A binder to this site on 1,4-dihydroxy-2-naphthoyl-CoA synthase has to meet mixed chemistry on a surface made largely of loops. Arginines and lysines lie among small hydrophobic patches, beside a glycine-rich stretch with few side chains to grip. All structures here are computed, and each change in binding is a model's estimate rather than a measurement.

Target sequence: MIYPDETMLYAPVEWHDCSEGYTDIRYEKSTDGIAKITINRPQVRNAFRPLTVKEMIQALADARYDDNVGVIILTGEGDKAFCAGGDQKVRGDYGGYQDDSGVHHLNVLDFQRQIRTCPKPVVAMVAGYSIGGGHVLHMMCDLTIAAENAIFGQTGPKVGSFDGGWGASYMARIVGQKKAREIWFLCRQYDAQQALDMGLVNTVVPLADLEKETVRWCREMLQNSPMALRCLKAALNADCDGQAGLQELAGNATMLFYMTEEGQEGRNAFNQKRQPDFSKFKRNP

Starting minibinder, 63 residues: GYYVIVYRARKEPNEIKLYVAPDDESKFDEVSAKFEELEENGDQFIELFIEDEEEVERLKRII

A model of the two together, with the target as the first chain:
């Protein structure tokens, strides 16, 4: 961080409210390229219900396609919880739950996937509880900035539930197999310093400094090439997401190829009523 | 649907307990008060959202 202007990085942020139509979340954008999605059910410690997830999906999609947004924050309202849990993954013999359409599904898995495939960095800003399904949400974000009062953990096995997808397998990539098994098998909760020590979060700050430090990190990323960042996120995800992870990296590569003269030769030859000639292009870029 | 707080009281550490509230904003002050109580007592908890009352009753039988 050798040389950004500290005054600019810590300058007050101006949030513009984009929350019209949302019930369970707040959605805000800064003039300097940050979108913030806030779970806004603090009296129930920001546990998500199906509507909460639907609204977060809508806000994340809006931020993804807004060229004025380069980085996204996910957080919870207040200082008691980022997200203390959420919708039960399995319902009865069929699993999932019905929304207004009557279709059985579990929207939170879709949101998790969309966080990972978003071509912009997503930062979890965590105060208080990040447990159960809320713990999984922060892990799906690219980075986690935690307040000193943050609490992390899993308790699904105590109530006959679990997350066998990213909540388990990806956790092991973050903290290692032994710690992941300890978290899941013993249903333990950890404070912010323990989470930092195991690699679960990137940094811990005083609660009063949480947003200021998170915004500082966002501003640092906004000074970097957005094309480089999206390609790096896709490459990092491809390490562990299989063919689904590769899809985003491949899409980036295809888009860049079509911007080259070689990528345009087929259309150019067609428009010029000639055979394409690829022999004129370098064999090494 | 229902918010379900699963917790362990410090004075009864061998028992897992449930606090169940309907998803009704008129009840949120009571739910928030329950969280305040658990936090003051140092009781560990998690929260679930369960759509179906039958599933809540099944959970009570497991606990």
């Amino acid at each position: 961080m050798i040389y950004p202007d500290e005054t600019m990085l810590y300058a007050p942020v101006e949030w513009h409210d984009c929350s019209e139509g949302y019930t369970d979340i707040r959605y805000e954008k800064s003039t300097d390229g940050i979108a913030k999605i806030t779970i806004n059910r603090p009296q129930v410690r920001n546990a998500f219900r199906p509507l909460t997830v639907k609204e977060m999906i809508q806000a994340l999609a809006d931020a993804r396609y807004d060229d004025n947004v380069g980085v996204i924050i996910l957080t919870g309202e207040g200082d008691k919880a980022f997200c203390a849990g959420g919708d039960q993954k399995v319902r009865g013999d069929y699993g999932g739950y019905q929304d207004d359409s009557g279709v059985h599904h579990l929207n939170v898995l879709d949101f998790q996937r969309q966080i990972r495939t978003c071509p912009k960095p997503v930062v979890a800003m965590v105060a208080g509880y990040s447990i159960g399904g809320g713990h999984v949400l922060h892990m799906m974000c690219d980075l986690t900035i935690a307040a000193e009062n943050a609490i992390f953990g899993q308790t699904g096995p105590k109530v006959g539930s679990f997350d066998g997808g990213w909540g388990a397998s990806y956790m092991a990539r973050i903290v290692g197999q032994k710690k992941a098994r300890e978290i899941w098998f013993l249903c333990r909760q950890y404070d912010a310093q323990q989470a930092l020590d195991m690699g679960l979060v990137n940094t811990v700050v005083p609660l009063a400094d949480l947003e200021k430090e998170t915004v500082r990190w966002c501003r640092e990323m906004l000074q970097n090439s957005p094309m480089a960042l999206r390609c790096l996120k896709a490459a990092l995800n491809a390490d562990c997401d299989g063919q689904a992870g590769l899809q985003e990296l491949a899409g980036n590569a295809t888009m860049l190829f079509y911007m080259t003269e070689e990528g345009q030769e087929g259309r150019n030859a067609f428009n010029q009523k000639r055979q394409p000639d690829f022999s004129k292009f370098k064999r090494n870029p | 649907g229902y918010y379900v707080i699963v917790y362990r009281a410090r004075k009864e550490p061998n028992e897992i307990k449930l606090y169940v509230a309907p998803d009704d904003e008129s009840k949120f002050d009571e739910v928030s008060a329950k969280f305040e109580e658990l936090e003051e007592n140092g009781d560990q908890f998690i929260e679930l959202f369960i759509e179906d009352e039958e599933e809540v009753e099944r959970l009570k039988r497991i606990i």

The first variant combines Phe28Tyr with Glu47Arg, and predicted affinity decreases sharply. In the starting binder, Phe28 on helix 1 rests against target Arg41, Gln43 and Val44, while Glu47 on strand 3 pairs its backbone with target Ala84 and Gly86. Another arginine may be unwelcome on this basic surface, but the variant cannot be placed reliably and neither mutation is isolated. The start remains the incumbent, the best design so far.

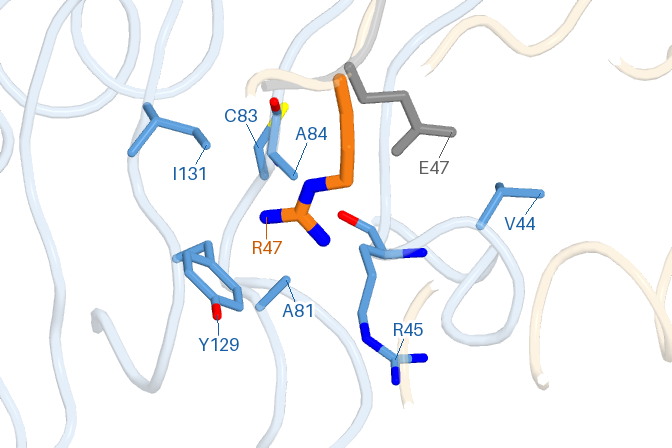
Glu47Arg overlaid on the earlier pose near target Val44, Arg45 and Ala84, with the old side chain gray, the new one orange and target residues blue. These views use one predicted model apiece and draw its polar contacts as dashes; a bond that most other predictions lack is treated as absent in the text.

Asp23Phe with Phe28Glu underperforms badly in silico. The binder's loop residue Asp23 loses the carboxylate that forms salt bridges with target Arg41 and Arg49, just as position 28 loses its ring. With the resulting pose uncertain, the two effects cannot be separated.

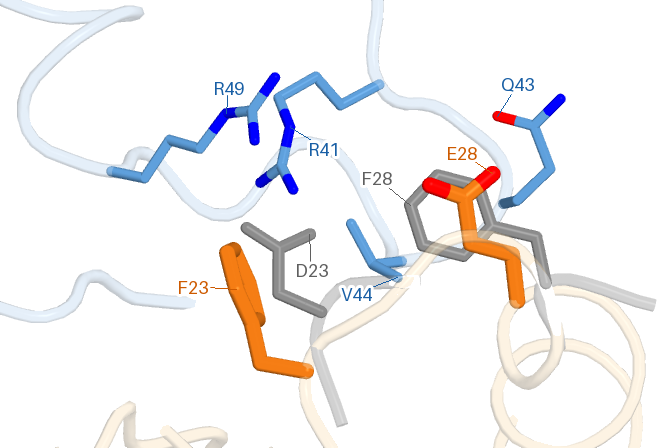
Asp23Phe and Phe28Glu beside target Arg41, Gln43, Val44 and Arg49.

Pairing Glu47His with Arg58Thr is predicted to be damaging. Binder Glu47 lies against target Val44, Ala47 and Ala84, whereas Arg58 on helix 2 only grazes target Gly92. The strand mutation seems the likelier cause, though there is no dependable pose to confirm it.

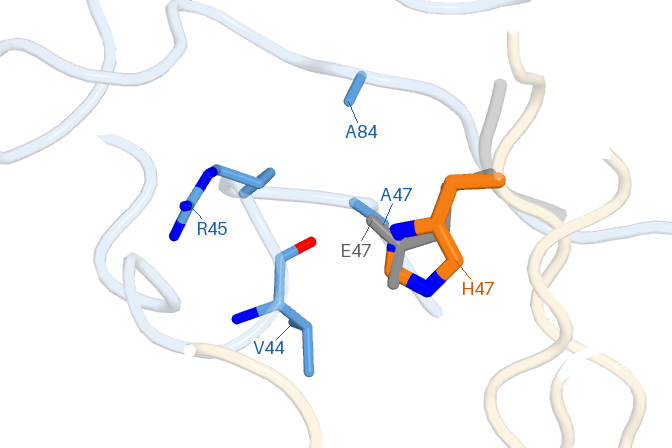
Glu47His among target Val44, Arg45, Ala47 and Ala84.

Val31Leu with Arg58His is predicted to be tolerated, about level with the incumbent. Binder Leu31 keeps the hydrophobic contact with target Val44, and binder His58 meets target Val90 and Gly92 while hydrogen-bonding to the Arg91 backbone between them. These additions bring no evident benefit, and neither mutation is kept.

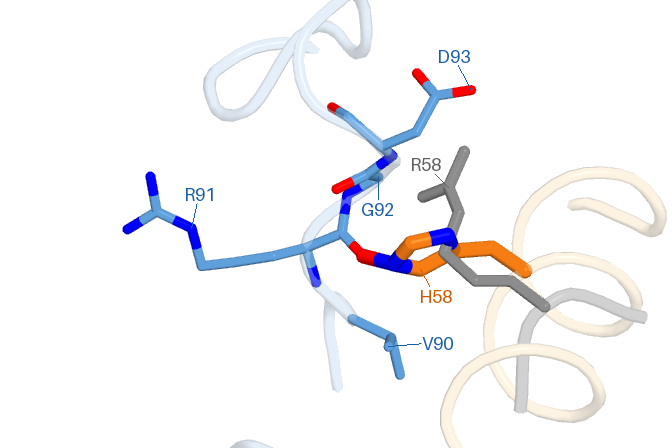
Arg58His alongside target Val90, Arg91, Gly92 and Asp93.

With Phe28Glu and Ser32Asp together, predicted affinity decreases steeply. Both original side chains touch target Gln43. Placing two carboxylates a helical turn apart may cost packing and add repulsion within the binder, but the model settles on no clear arrangement.

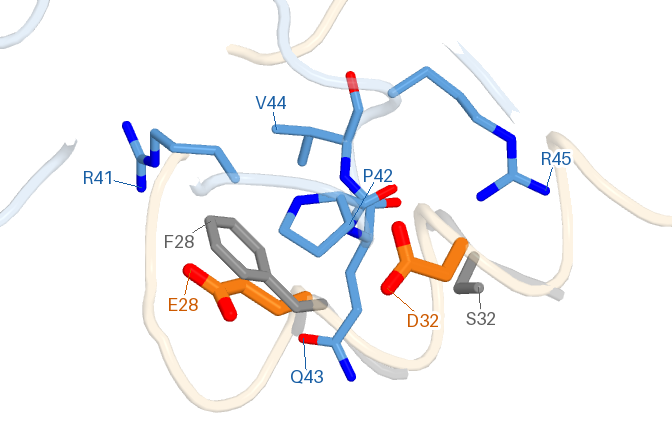
Phe28Glu and Ser32Asp overlaid on the earlier pose near target Arg41, Gln43 and Val44.

Glu25Leu plus Val31Ala underperforms by a wide margin in silico. Binder Glu25 only brushes target Arg41, while binder Val31 helps cover target Val44. Alanine may be too short for that job, and losing an acid near arginine could add to the cost; the new contacts are unresolved.

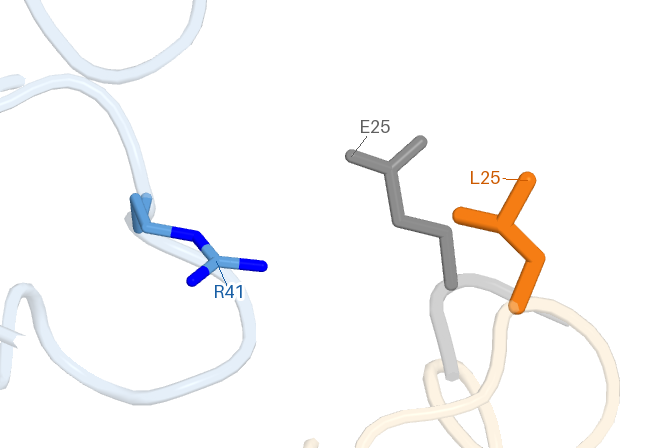
Glu25Leu superimposed on the earlier pose beside target Arg41.

The combination of Phe35His and Glu36Asp is predicted to be severely damaging. The binder's Phe35 lies over target Val44 and Arg45, and its Glu36 just reaches that arginine. A smaller, more polar ring plausibly covers the valine less well, although the uncertain pose leaves either mutation suspect.

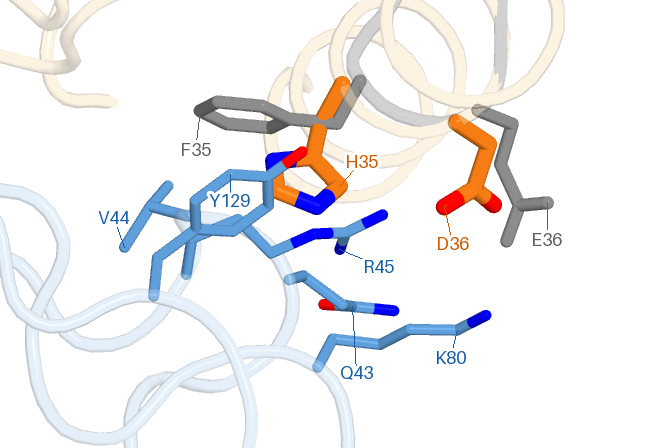
Phe35His and Glu36Asp overlaid on the earlier pose near target Val44, Arg45 and Tyr129.

Predicted affinity also decreases greatly for Ser32Tyr with Glu55Asp. Binder Ser32 sits against target Gln43, and binder Glu55 against target Arg91. Tyrosine may crowd the first contact and aspartate fall short of the second, but no trustworthy complex emerges to test either idea.

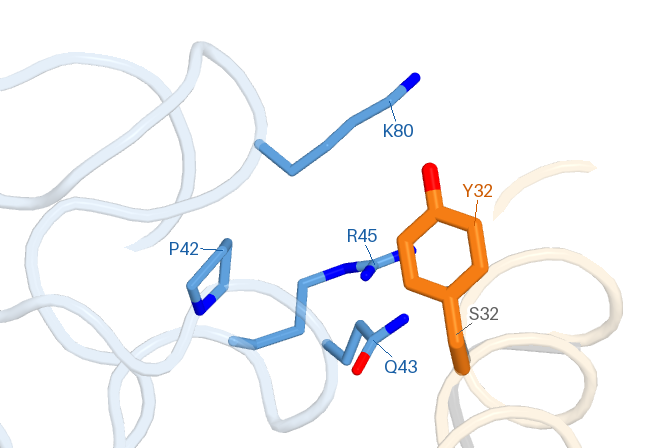
Ser32Tyr superimposed on the earlier pose near target Pro42, Gln43 and Arg45.

Glu51Lys with Asp52Asn strongly underperforms in silico. Both binder acids are peripheral, the first skimming target Pro50 and Gln98 and the second target Arg91, so contacts explain little, and the variant's placement is doubtful. The shift toward positive charge may suit this basic site poorly.

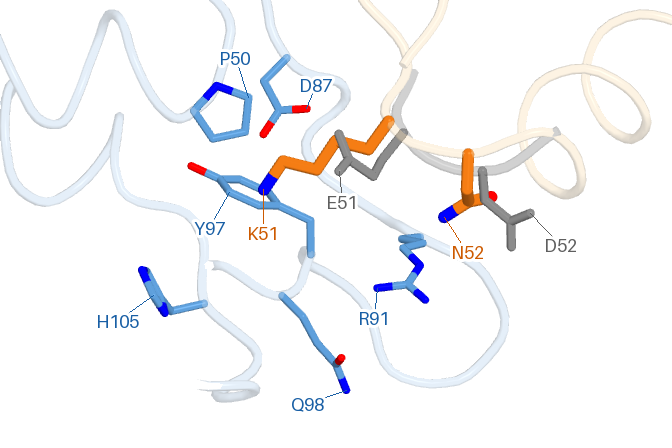
Glu51Lys and Asp52Asn overlaid on the earlier pose near target Pro50, Arg91 and Gln98.

Phe28Tyr alone outperforms the starting design in silico and becomes the incumbent. The ring still lies against target Gln43 and Val44, and the residue now hydrogen-bonds to target Arg41. That polar partnership apparently outweighs the loss of binder Glu47's backbone bonds to target Ala84 and Gly86, and of binder Tyr3's contact with target Ala47. The result also points to Glu47Arg as the liability in the first variant.

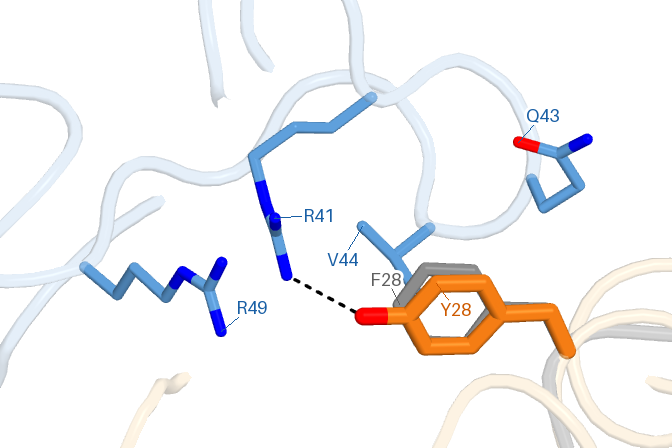
Phe28Tyr with target Arg41, Gln43, Val44 and Arg49.

Next come Tyr28Glu and Glu51Leu, and predicted affinity increases, so both are carried forward. Binder Glu28 forms a salt bridge with target Arg41 and still touches target Val44. Position 51 gives up target Pro50 and finds no lasting partner. The pose shifts too: binder Asp23 loses its salt bridges, while binder Glu25 and Glu39 gain bridges to target Arg49 and Lys80, respectively. Since Glu28 also appeared in two heavily disfavored variants, its value probably depends on the accompanying mutations.

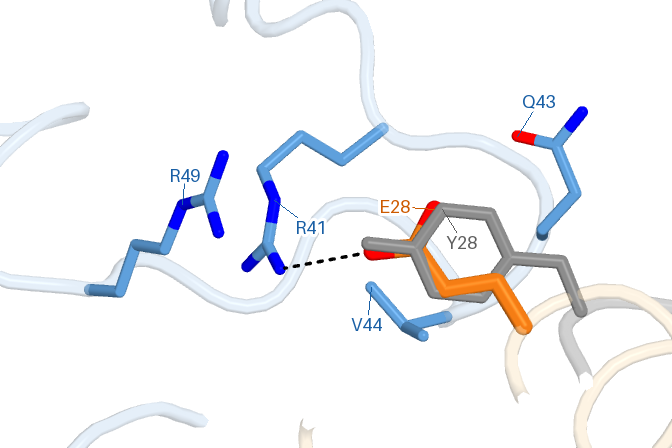
Tyr28Glu with target Arg41, Gln43, Val44 and Arg49.

Val31Pro with Glu36Leu underperforms this new incumbent in silico. Binder Pro31 still touches target Val44, but Leu36 cannot keep the salt bridge that the binder's Glu36 now makes with target Arg45. That loss, or proline's strain on the helix, may outweigh new contacts between binder strand 3 and target Gln88 and Arg91.

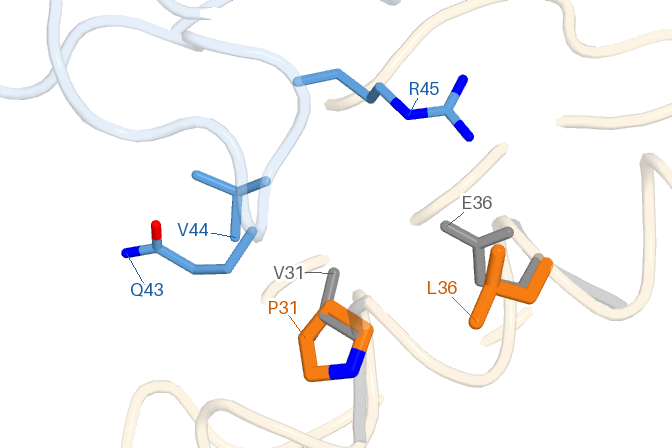
Val31Pro and Glu36Leu opposite target Gln43, Val44 and Arg45.

The single mutation Ile50Ala is predicted to be damaging. In the incumbent, Ile50 nestles against target Arg49, Gly86 and Asp87, with a backbone hydrogen bond to the glycine. Alanine retains only the aspartate contact. Binder Leu48 also loses its backbone bond to target Gly86, and binder Asp52 its bridge to target Lys89, suggesting that the larger side chain holds the strand in place.

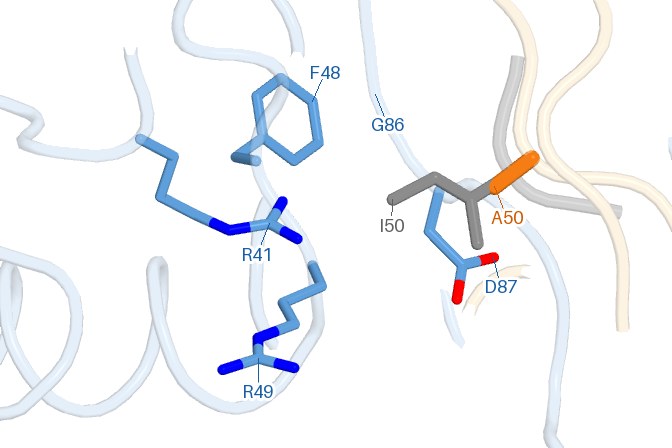
Ile50Ala beside target Arg49, Gly86 and Asp87.

With Tyr3Trp, predicted affinity decreases drastically. Tyr3, on binder strand 1, hydrogen-bonds to target Arg41 and leans on target Val44. Tryptophan is bulkier and lacks the hydroxyl, so it probably cannot serve both roles, though its own position cannot be modelled with confidence.

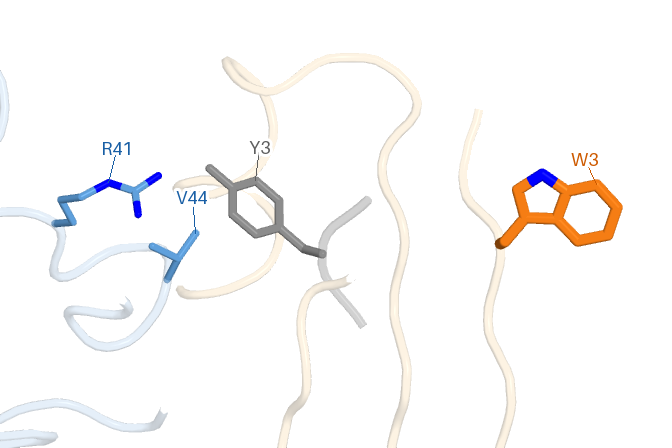
Tyr3Trp superimposed on the earlier pose beside target Arg41 and Val44.

Asp52Glu is predicted to be neutral, and the incumbent stands. Binder Asp52 forms a salt bridge with target Lys89, whereas the longer glutamate makes no persistent contact. This bridge seems dispensable, at least when the negative charge is retained.

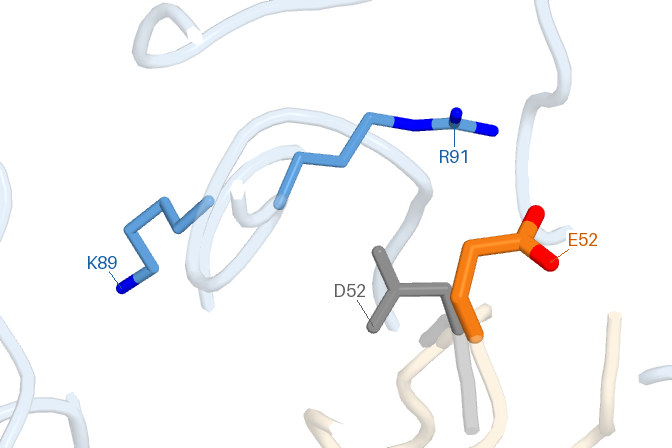
Asp52Glu near target Lys89 and Arg91.

Leu48Ile together with Glu55Gln is predicted to be advantageous, and both are kept. Binder Ile48 preserves the contact with target Val44 and the backbone bonds to target Ala84 and Gly86, and adds packing against that alanine; its branched side chain is also well suited to a strand. Binder Gln55 stays against target Lys89 and gains a hydrogen bond to the backbone of target Gln88. Nearby, binder Ile50 pairs its backbone with that glutamine, and binder Asp23 bridges to the lysine, although some contacts elsewhere lapse. Either mutation, or both, could account for the gain.

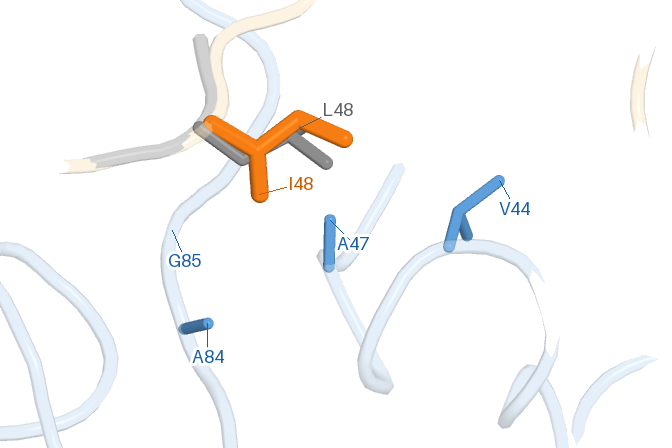
Leu48Ile among target Val44, Ala47, Ala84 and Gly85.

This variant is the best of the run. It carries Phe28Glu, Leu48Ile, Glu51Leu and Glu55Gln, far outperforms the start in silico, and has a confidently modelled interface.

Final sequence: GYYVIVYRARKEPNEIKLYVAPDDESKEDEVSAKFEELEENGDQFIEIFILDEEQVERLKRII

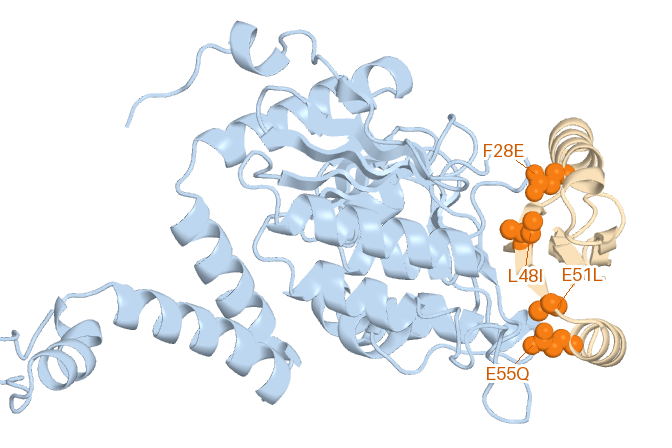
The final complex, with the target pale blue, the binder pale orange and side chains that differ from the start as orange spheres.

The predictions favor a binder that lays strand 3 along the target backbone at Ala84, Gly86 and Gln88, with branched hydrophobic side chains at binder positions 48 and 50. Binder Tyr3, Val31 and Phe35 join Ile48 in covering target Val44, and leucine is tolerated at position 31. Binder Val6, Phe49, Leu59 and Ile62 gather around target Val159, though no variant probes that patch.

Around these contacts, the model prefers polar partners for the target's basic residues. Binder Tyr3 and Glu28 engage target Arg41, while binder Glu36, Glu39 and Asp23 meet target Arg45, Lys80 and Lys89, respectively. Binder Gln55 adds a hydrogen bond to the target backbone. The clearest things to avoid in the binder are tryptophan at position 3 and alanine at 50. Paired mutations argue more tentatively against positive charge at 47 or 51, alanine or proline at 31, bulk or acid at 32, and histidine at 35.